# A helical minibinder on a TFIIB cyclin-like domain

The surface this binder covers is a patchwork of helices and loops, with hydrophobic side chains lying between charged ones. It belongs to a transcription factor TFIIB cyclin-like domain-containing protein from Haloarcula. The binder has 80 residues and three helices.

Target sequence: MTTKSEGAVLENLASIQQALNLEANIQQYGELLVSELTTRELQIRLPARTAAACYLIACRLQEIPIRVARISDTSTATKSEILNEMQRVSDALDLGIPNDDPTVILEEACEDFRSPPTSKLAHNR

Starting binder: MSVEERAKKMLKEFPDNFDELQPVLYEFFYELLEELLEEGGELSEEEIEERIEKIRKITKDIVDEIAWNNKFEKKKKKKR

Predicted structure:
Amino acid sequence: MTTKSEGAVLENLASIQQALNLEANIQQYGELLVSELTTRELQIRLPARTAAACYLIACRLQEIPIRVARISDTSTATKSEILNEMQRVSDALDLGIPNDDPTVILEEACEDFRSPPTSKLAHNR
Amino acid sequence: MSVEERAKKMLKEFPDNFDELQPVLYEFFYELLEELLEEGGELSEEEIEERIEKIRKITKDIVDEIAWNNKFEKKKKKKR
């Protein structure tokens, strides 16, 4: 039952998880979403876009803060493409995805901003 | 009221005021940069420029996501 497109989505989902290294349950949840899309025969148009959207949905349902841009940076999908695909998947699966709380997004951004810049890490030899 | 509290209030109460939101976010992240300079000693010009570019990217990311959310919320209200 795993199609070529479904396999590509799963591969992209794993790549996003490896890059972001958030809670392992996110990838598992995303895989369940992909399985449900296949069961309902929803067309997978661009696997990278669908994978990023499923990852974002998994984060939001588990209340794990994440800027869409961080997911987009690990993917070929743009921020708009991910958000639009999230809406498409949410509608198809009858999910009630809460909107991001903007203050939580700001707090996540602060943590990202405080991380050392790449040039400083290169000098730590 | 701290700049951080002002930014959070702005994000919650006036999501359609993008022209006002961007300067507040810039002010907030520049204050964070000043804090890092005080804590970390002297940073190189390259390190400072990398942080300034990060301010631009993060601010744009936040504004873009809020703009999308506002567009989506207007569609929900229209469906009612």

Every structure and outcome here comes from computation, and none from measurement. Each variant makes replacements in the current lead, the best binder so far.

## The helix 3 face

What does Lys12Gln/Leu33Ile/Phe72Gln/Glu73Lys do, when Phe72 rests on target Gln87 and Asn99 and the others only graze the target? The modelled interface deteriorates sharply, leaving no reliable pose. Losing the aromatic ring may matter, though no replacement is tested alone.

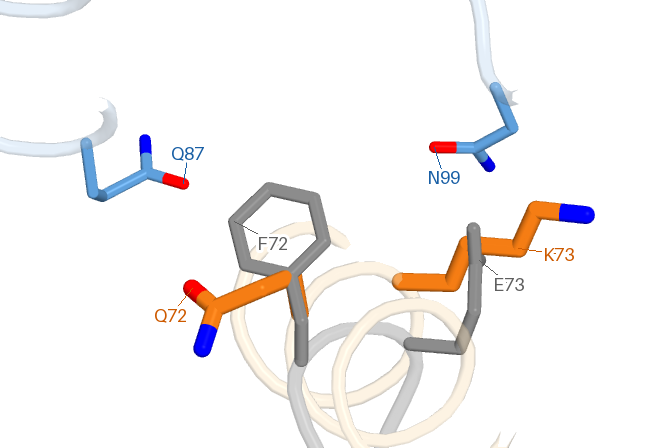
Phe72Gln/Glu73Lys near target Gln87 and Asn99, with old side chains gray, new ones orange and target residues blue. Here and below, any dashes link polar atoms that lie close in one sampled model; the discussion ignores those that don't recur across predictions.

How does Lys9Gln/Arg51Lys/Ile58Leu/Trp68Phe fare? Lys9 has no steady partner, Arg51 and Ile58 touch target Phe113, and Arg51 hydrogen-bonds to the target backbone at Phe113 and Ser115. Trp68 meets target Leu83 and hydrogen-bonds to Asn84.

The variant comes out ahead in the prediction and becomes the current lead. Lys51 keeps the backbone bonds, Leu58 also reaches target Arg67 and Ala109, and Phe68 lies against Leu83 and Asn84 without the hydrogen bond. Gln9 stays uninvolved, while binder Glu47 gains contacts with target Pro117, Ser119 and Lys120. The broader packing plausibly helps.

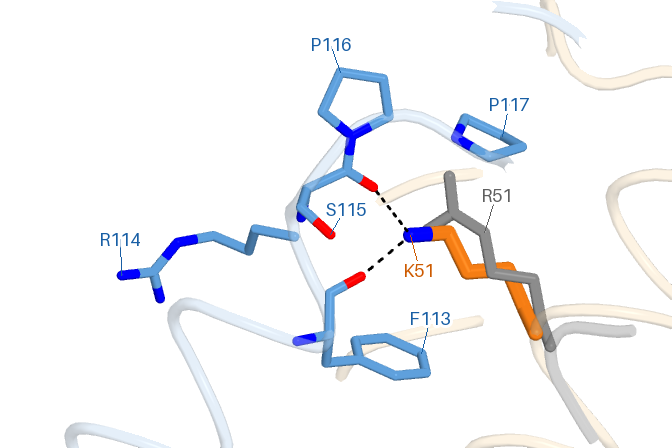
Arg51Lys beside target Phe113 through Pro117.

What about Phe29Ser/Leu33His/Glu65Pro/Ile66Val? Phe29 and Leu33 touch target Phe113, Glu65 binds target Arg60 and the Val68 backbone, and binder Ile66 meets target Pro102. This falls far behind in the prediction, with no dependable placement. Proline probably disturbs helix 3, and the polar replacements may cover Phe113 poorly.

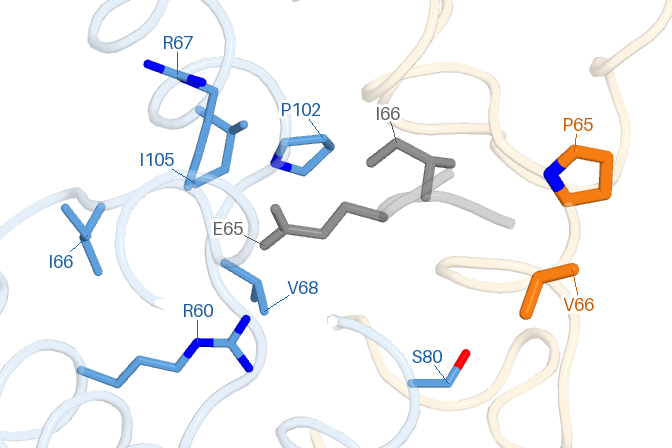
Glu65Pro/Ile66Val laid onto the earlier pose, near target Arg60, Val68 and Pro102.

What follows from Lys51Leu/Asp64Ile, where Lys51 bonds to the target backbone and Asp64 pairs with target Lys79? The modelled interface deteriorates greatly and the pose becomes uncertain. Neither hydrocarbon side chain can make those polar interactions, a likely cause.

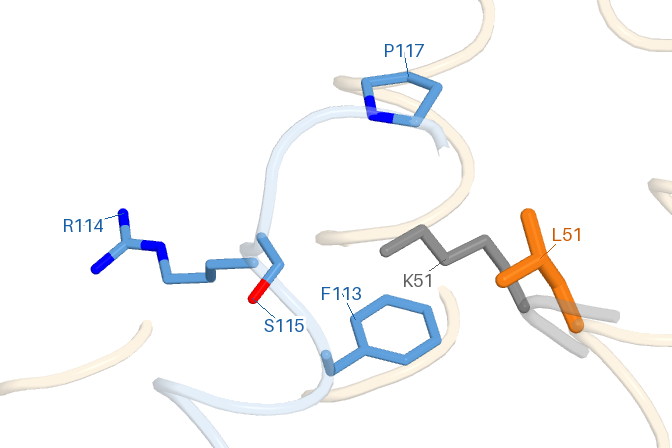
Lys51Leu beside target Phe113 and Ser115.

## The hydrophobic patch and its charged rim

Where does Phe29Leu/Lys57Tyr/Leu58Val/Asp61Asn land? Phe29 and Leu58 cover target Phe113, Lys57 pairs with target Asp73, and Asp61 with target Arg67 and Lys79. It lands far behind in the prediction, without a trustworthy pose. Smaller hydrophobic groups and lost charges could both contribute.

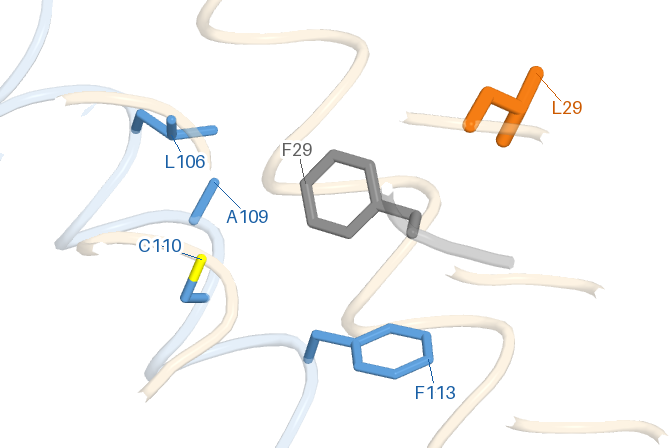
Phe29Leu laid onto the earlier pose, near target Ala109, Cys110 and Phe113.

What changes with Leu11Val/Leu32Glu/Gly40Glu/Lys51Arg? Leu11 touches target Pro102 and Leu106, Leu32 touches Phe113, loop residue Gly40 has no steady partner, and Lys51 holds the target backbone. The prediction is about level, so the current lead stays.

Val11 trades target Leu106 for Thr103, and Glu40 remains free. Glu32 adds target Cys110 and a salt bridge to Arg114, whose backbone Arg51 also bonds. Binder Glu47 and Glu50 lose hydrogen bonds, so gains and losses may cancel.

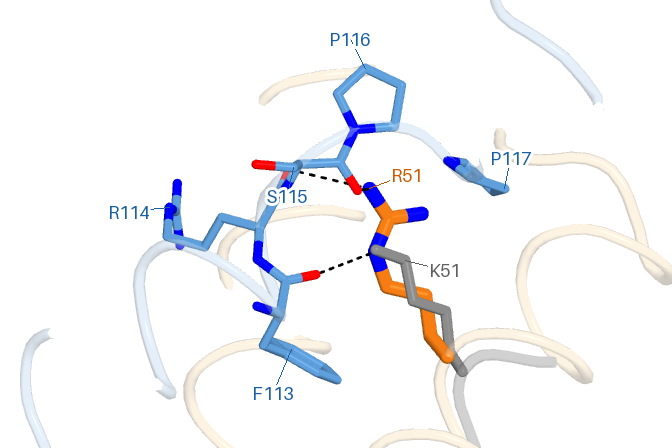
Lys51Arg beside target Phe113, Arg114 and Ser115.

And Leu11Met/Phe72Leu, which alters the side chains lying on target Pro102 and Leu106, and on Gln87? The modelled interface deteriorates severely, and no clear pose emerges. Both replacements remain hydrophobic, suggesting that shape matters at one or both sites.

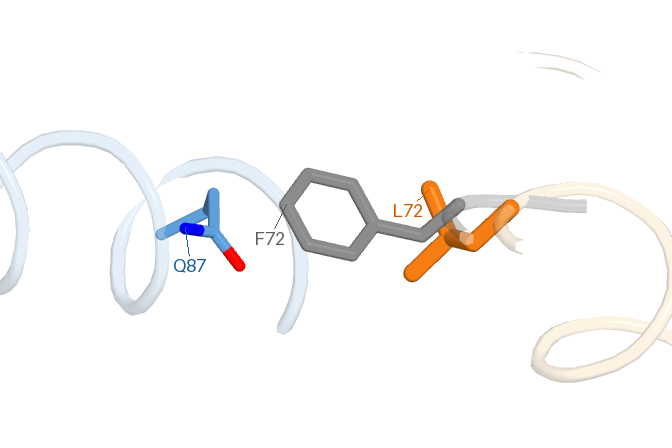
Phe72Leu beside target Gln87.

How does Leu33Asn/Glu50Lys/Lys51Pro/Asp61Glu compare? Leu33 and Lys51 contact target Phe113, Glu50 hydrogen-bonds to target Thr118, and Asp61 bridges Arg67 and Lys79. It comes out far behind in the prediction, its placement unresolved. Proline within helix 3 is one suspect, and the charge reversal next door is another.

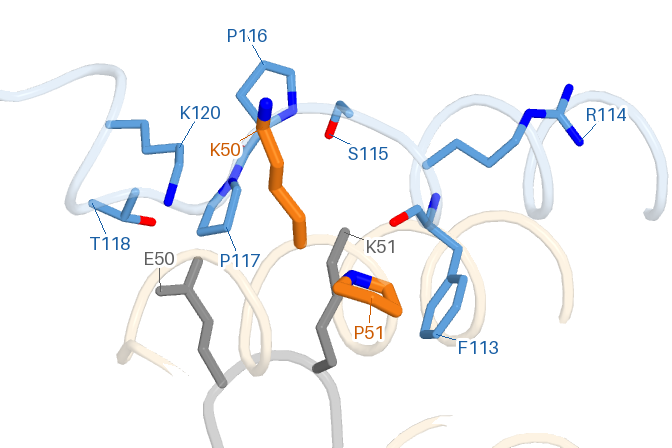
Glu50Lys/Lys51Pro laid onto the earlier pose, near target Phe113, Ser115 and Thr118.

What happens with Leu33Met/Lys57Tyr/Asp61Lys/Phe68Tyr, whose original residues meet target Phe113, Asp73, the Arg67 and Lys79 pair, and Leu83, respectively? The modelled interface deteriorates drastically, with no convincing pose. Lys61 would bring positive charge toward basic target residues, which probably repel it.

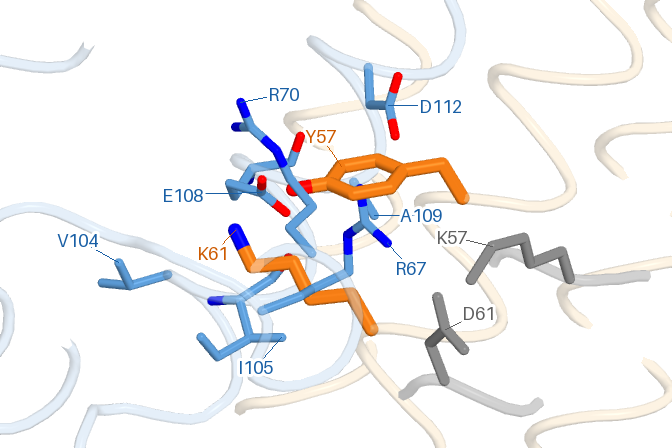
Lys57Tyr/Asp61Lys laid onto the earlier pose, near target Arg67, Arg70 and Glu108.

What does Leu32Glu/Asn69Tyr do, given that Leu32 touches target Phe113 and Asn69 has no steady contact? The modelled interface improves, and this becomes the current lead. On helix 2, Glu32 keeps Phe113, adds target Cys110 and forms a salt bridge with Arg114, which binder Leu36 and Glu39 now also reach. On helix 3, Tyr69 hydrogen-bonds to target Arg60 and leans on Leu83.

Both new side chains offer carbon for packing and a polar tip for an arginine. Glu32 also appeared in the level variant, which hints that Tyr69 contributes, but neither is isolated.

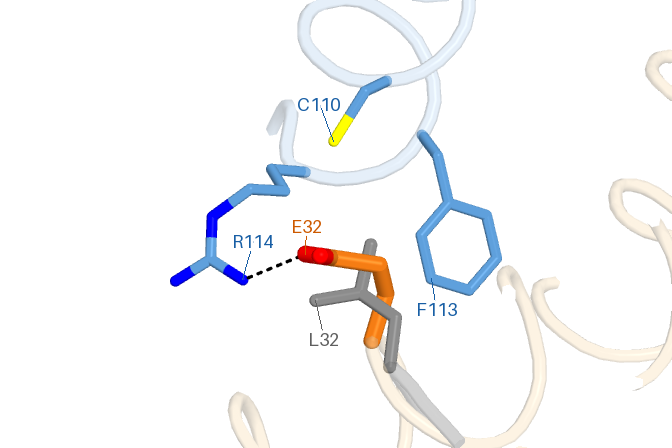
Leu32Glu beside target Cys110, Phe113 and Arg114.

## Polar contacts along helix 3

How does Leu43Met/Glu50Asp/Ile55Arg/Asp61Met turn out? Leu43 and Glu50 touch target Pro117, Ile55 sits on Phe113, and Asp61 makes its salt bridges. The prediction puts it far behind, with no settled pose. It adds charge at a hydrophobic contact and removes it from a charged one, and either could be costly.

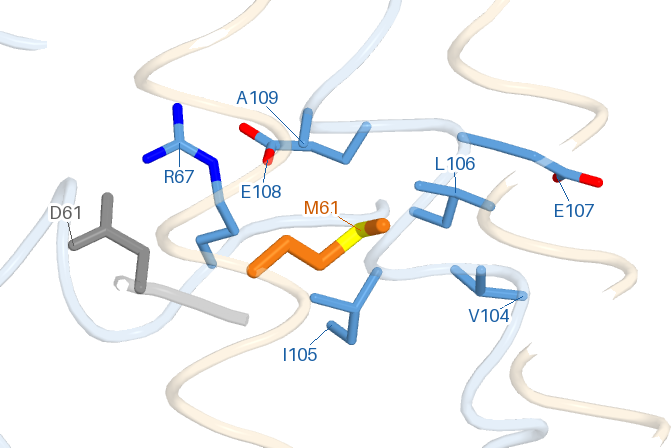
Asp61Met laid onto the earlier pose, near target Arg67, Ile105 and Ala109.

What about Lys51Leu/Lys54Asn, when both lysines bond to the target backbone and Lys54 also pairs with target Asp112? The modelled interface deteriorates steeply. Both new residues still touch target Phe113, but their polar links vanish, and binder Leu43 and Glu47 leave target Pro117. The lysines seem to help hold this stretch of target in place.

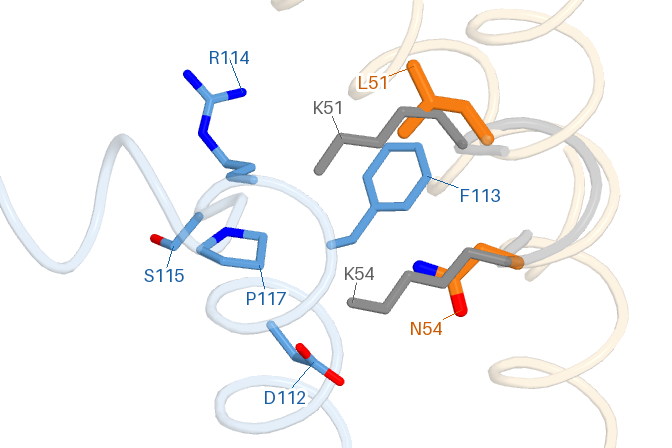
Lys51Leu/Lys54Asn beside target Asp112, Phe113 and Ser115.

Where does Lys51Val/Tyr69Glu stand, with Lys51 on the target backbone and Tyr69 on target Arg60 and Leu83? It is far behind in the prediction and cannot be placed reliably. Valine's side chain cannot donate hydrogen bonds and glutamate lacks the ring, which may explain the drop.

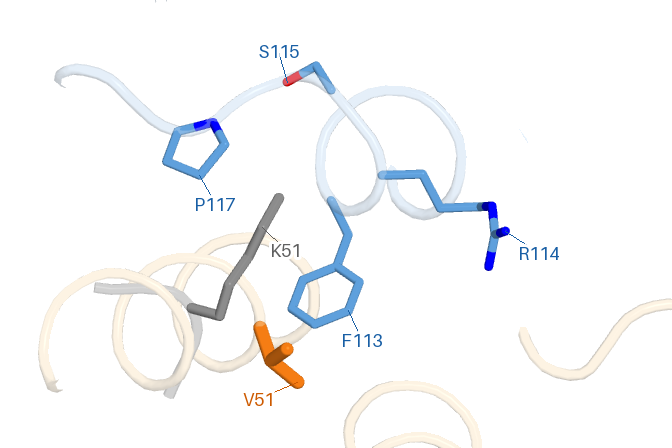
Lys51Val laid onto the earlier pose, near target Phe113 and Ser115.

What comes of Glu50Phe/Asp61Tyr, which puts rings where acids engage target Thr118, Arg67 and Lys79? The modelled interface deteriorates heavily, leaving the pose in doubt. Added bulk apparently cannot stand in for those polar contacts.

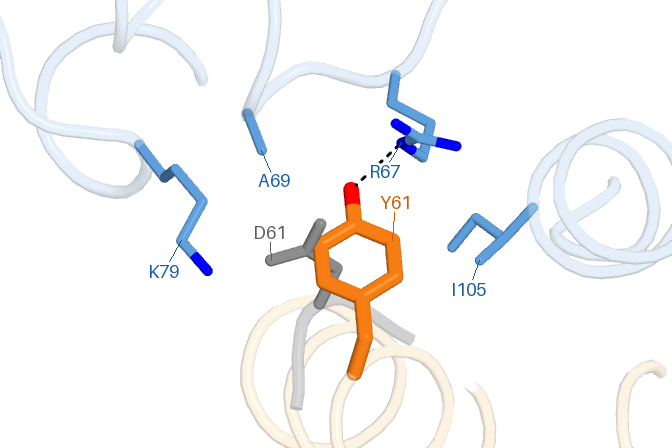
Asp61Tyr beside target Arg67, Ala69 and Lys79.

And Glu39Asp/Lys57Glu, where Glu39 pairs with target Arg114, and Lys57 pairs with target Asp73 while sitting near the like-charged Arg67? It comes out behind in the prediction. Neither new residue keeps a steady contact. Aspartate may be too short to reach Arg114, and Asp73 probably repels Glu57.

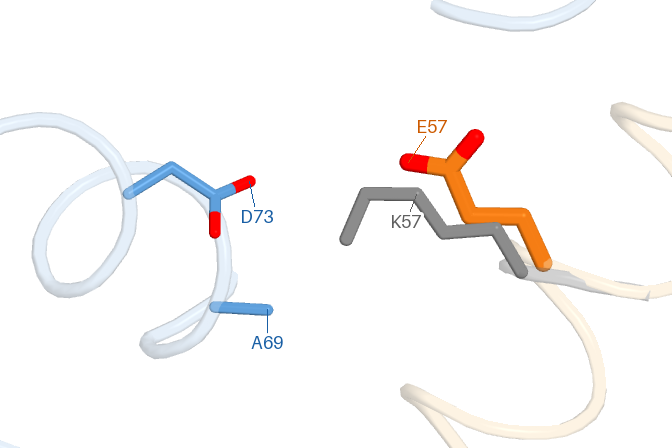
Lys57Glu beside target Ala69 and Asp73.

## Packing around target Phe113 and Leu83

How does Ala7Tyr/Leu43Asp/Lys51Tyr/Phe68Leu do? Ala7 grazes target Leu106, Leu43 touches Pro117, Lys51 holds the target backbone, and Phe68 rests on Leu83. The modelled interface deteriorates sharply.

Tyr7 gains contacts around target Pro102 and Leu68 adds Lys79, but Asp43 disengages and binder Lys8 loses its bridge to target Glu107. Tyr51 keeps only its packing, with binder Lys54 taking over the backbone bonds. These mixed changes do not fully explain so large a drop.

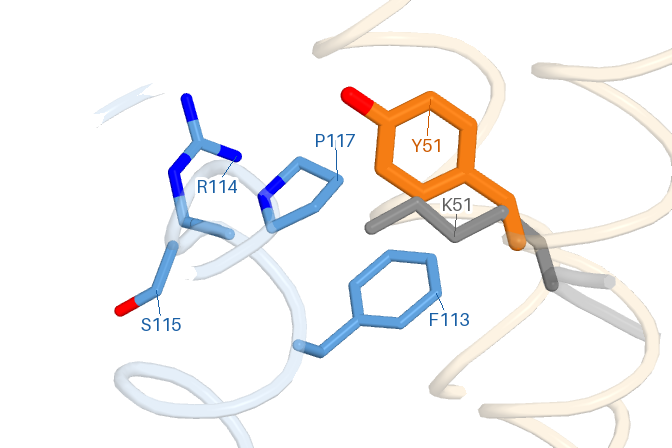
Lys51Tyr beside target Phe113, Ser115 and Pro117.

What happens with Phe29Ile/Glu50Leu/Leu58Phe/Phe68Trp? Phe29 and Leu58 share target Ala109 and Phe113, Glu50 bonds to Thr118, and Phe68 covers Leu83. The variant falls far behind in the prediction, without a credible pose. Reshaped packing or the loss of Glu50's hydrogen bonds could be responsible.

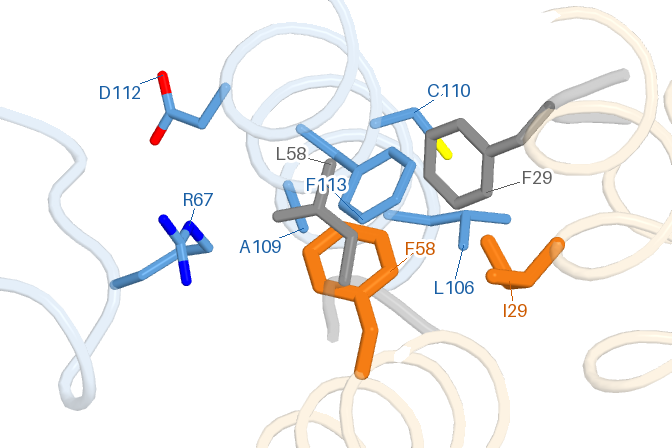
Phe29Ile/Leu58Phe beside target Arg67, Ala109 and Phe113.

## The whole interface

The best design carries Lys9Gln/Leu32Glu/Arg51Lys/Ile58Leu/Trp68Phe/Asn69Tyr. It comes out far ahead of the start in the prediction, with a confidently modelled interface.

Final binder: MSVEERAKQMLKEFPDNFDELQPVLYEFFYEELEELLEEGGELSEEEIEEKIEKIRKLTKDIVDEIAFYNKFEKKKKKKR

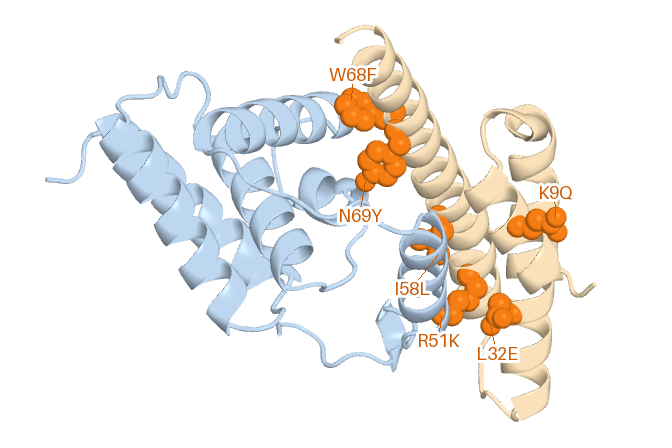
The final complex, with the target pale blue, the binder pale orange and side chains that differ from the start as orange spheres.

Because replacements always came in groups, lessons about single positions are inferences. The predictions favor hydrophobic cover for target Phe113 from binder Phe29, Leu33, Leu36, Ile55 and Leu58, with glutamates at 32 and 39 reaching target Arg114. They also favor aromatic residues at binder positions 68, 69 and 72, facing target Leu83, Arg60 and Gln87.

Among polar contacts, they favor lysine or arginine at binder position 51 to bond the target backbone, Lys54 against target Asp112, Glu50 against target Thr118, and Asp61 between target Arg67 and Lys79. Every variant that replaced Asp61 or removed the positive charge at 51 fell far behind. The predictions also argue against prolines in helix 3, reversed charges at salt bridges, and trading these polar anchors for hydrophobic bulk.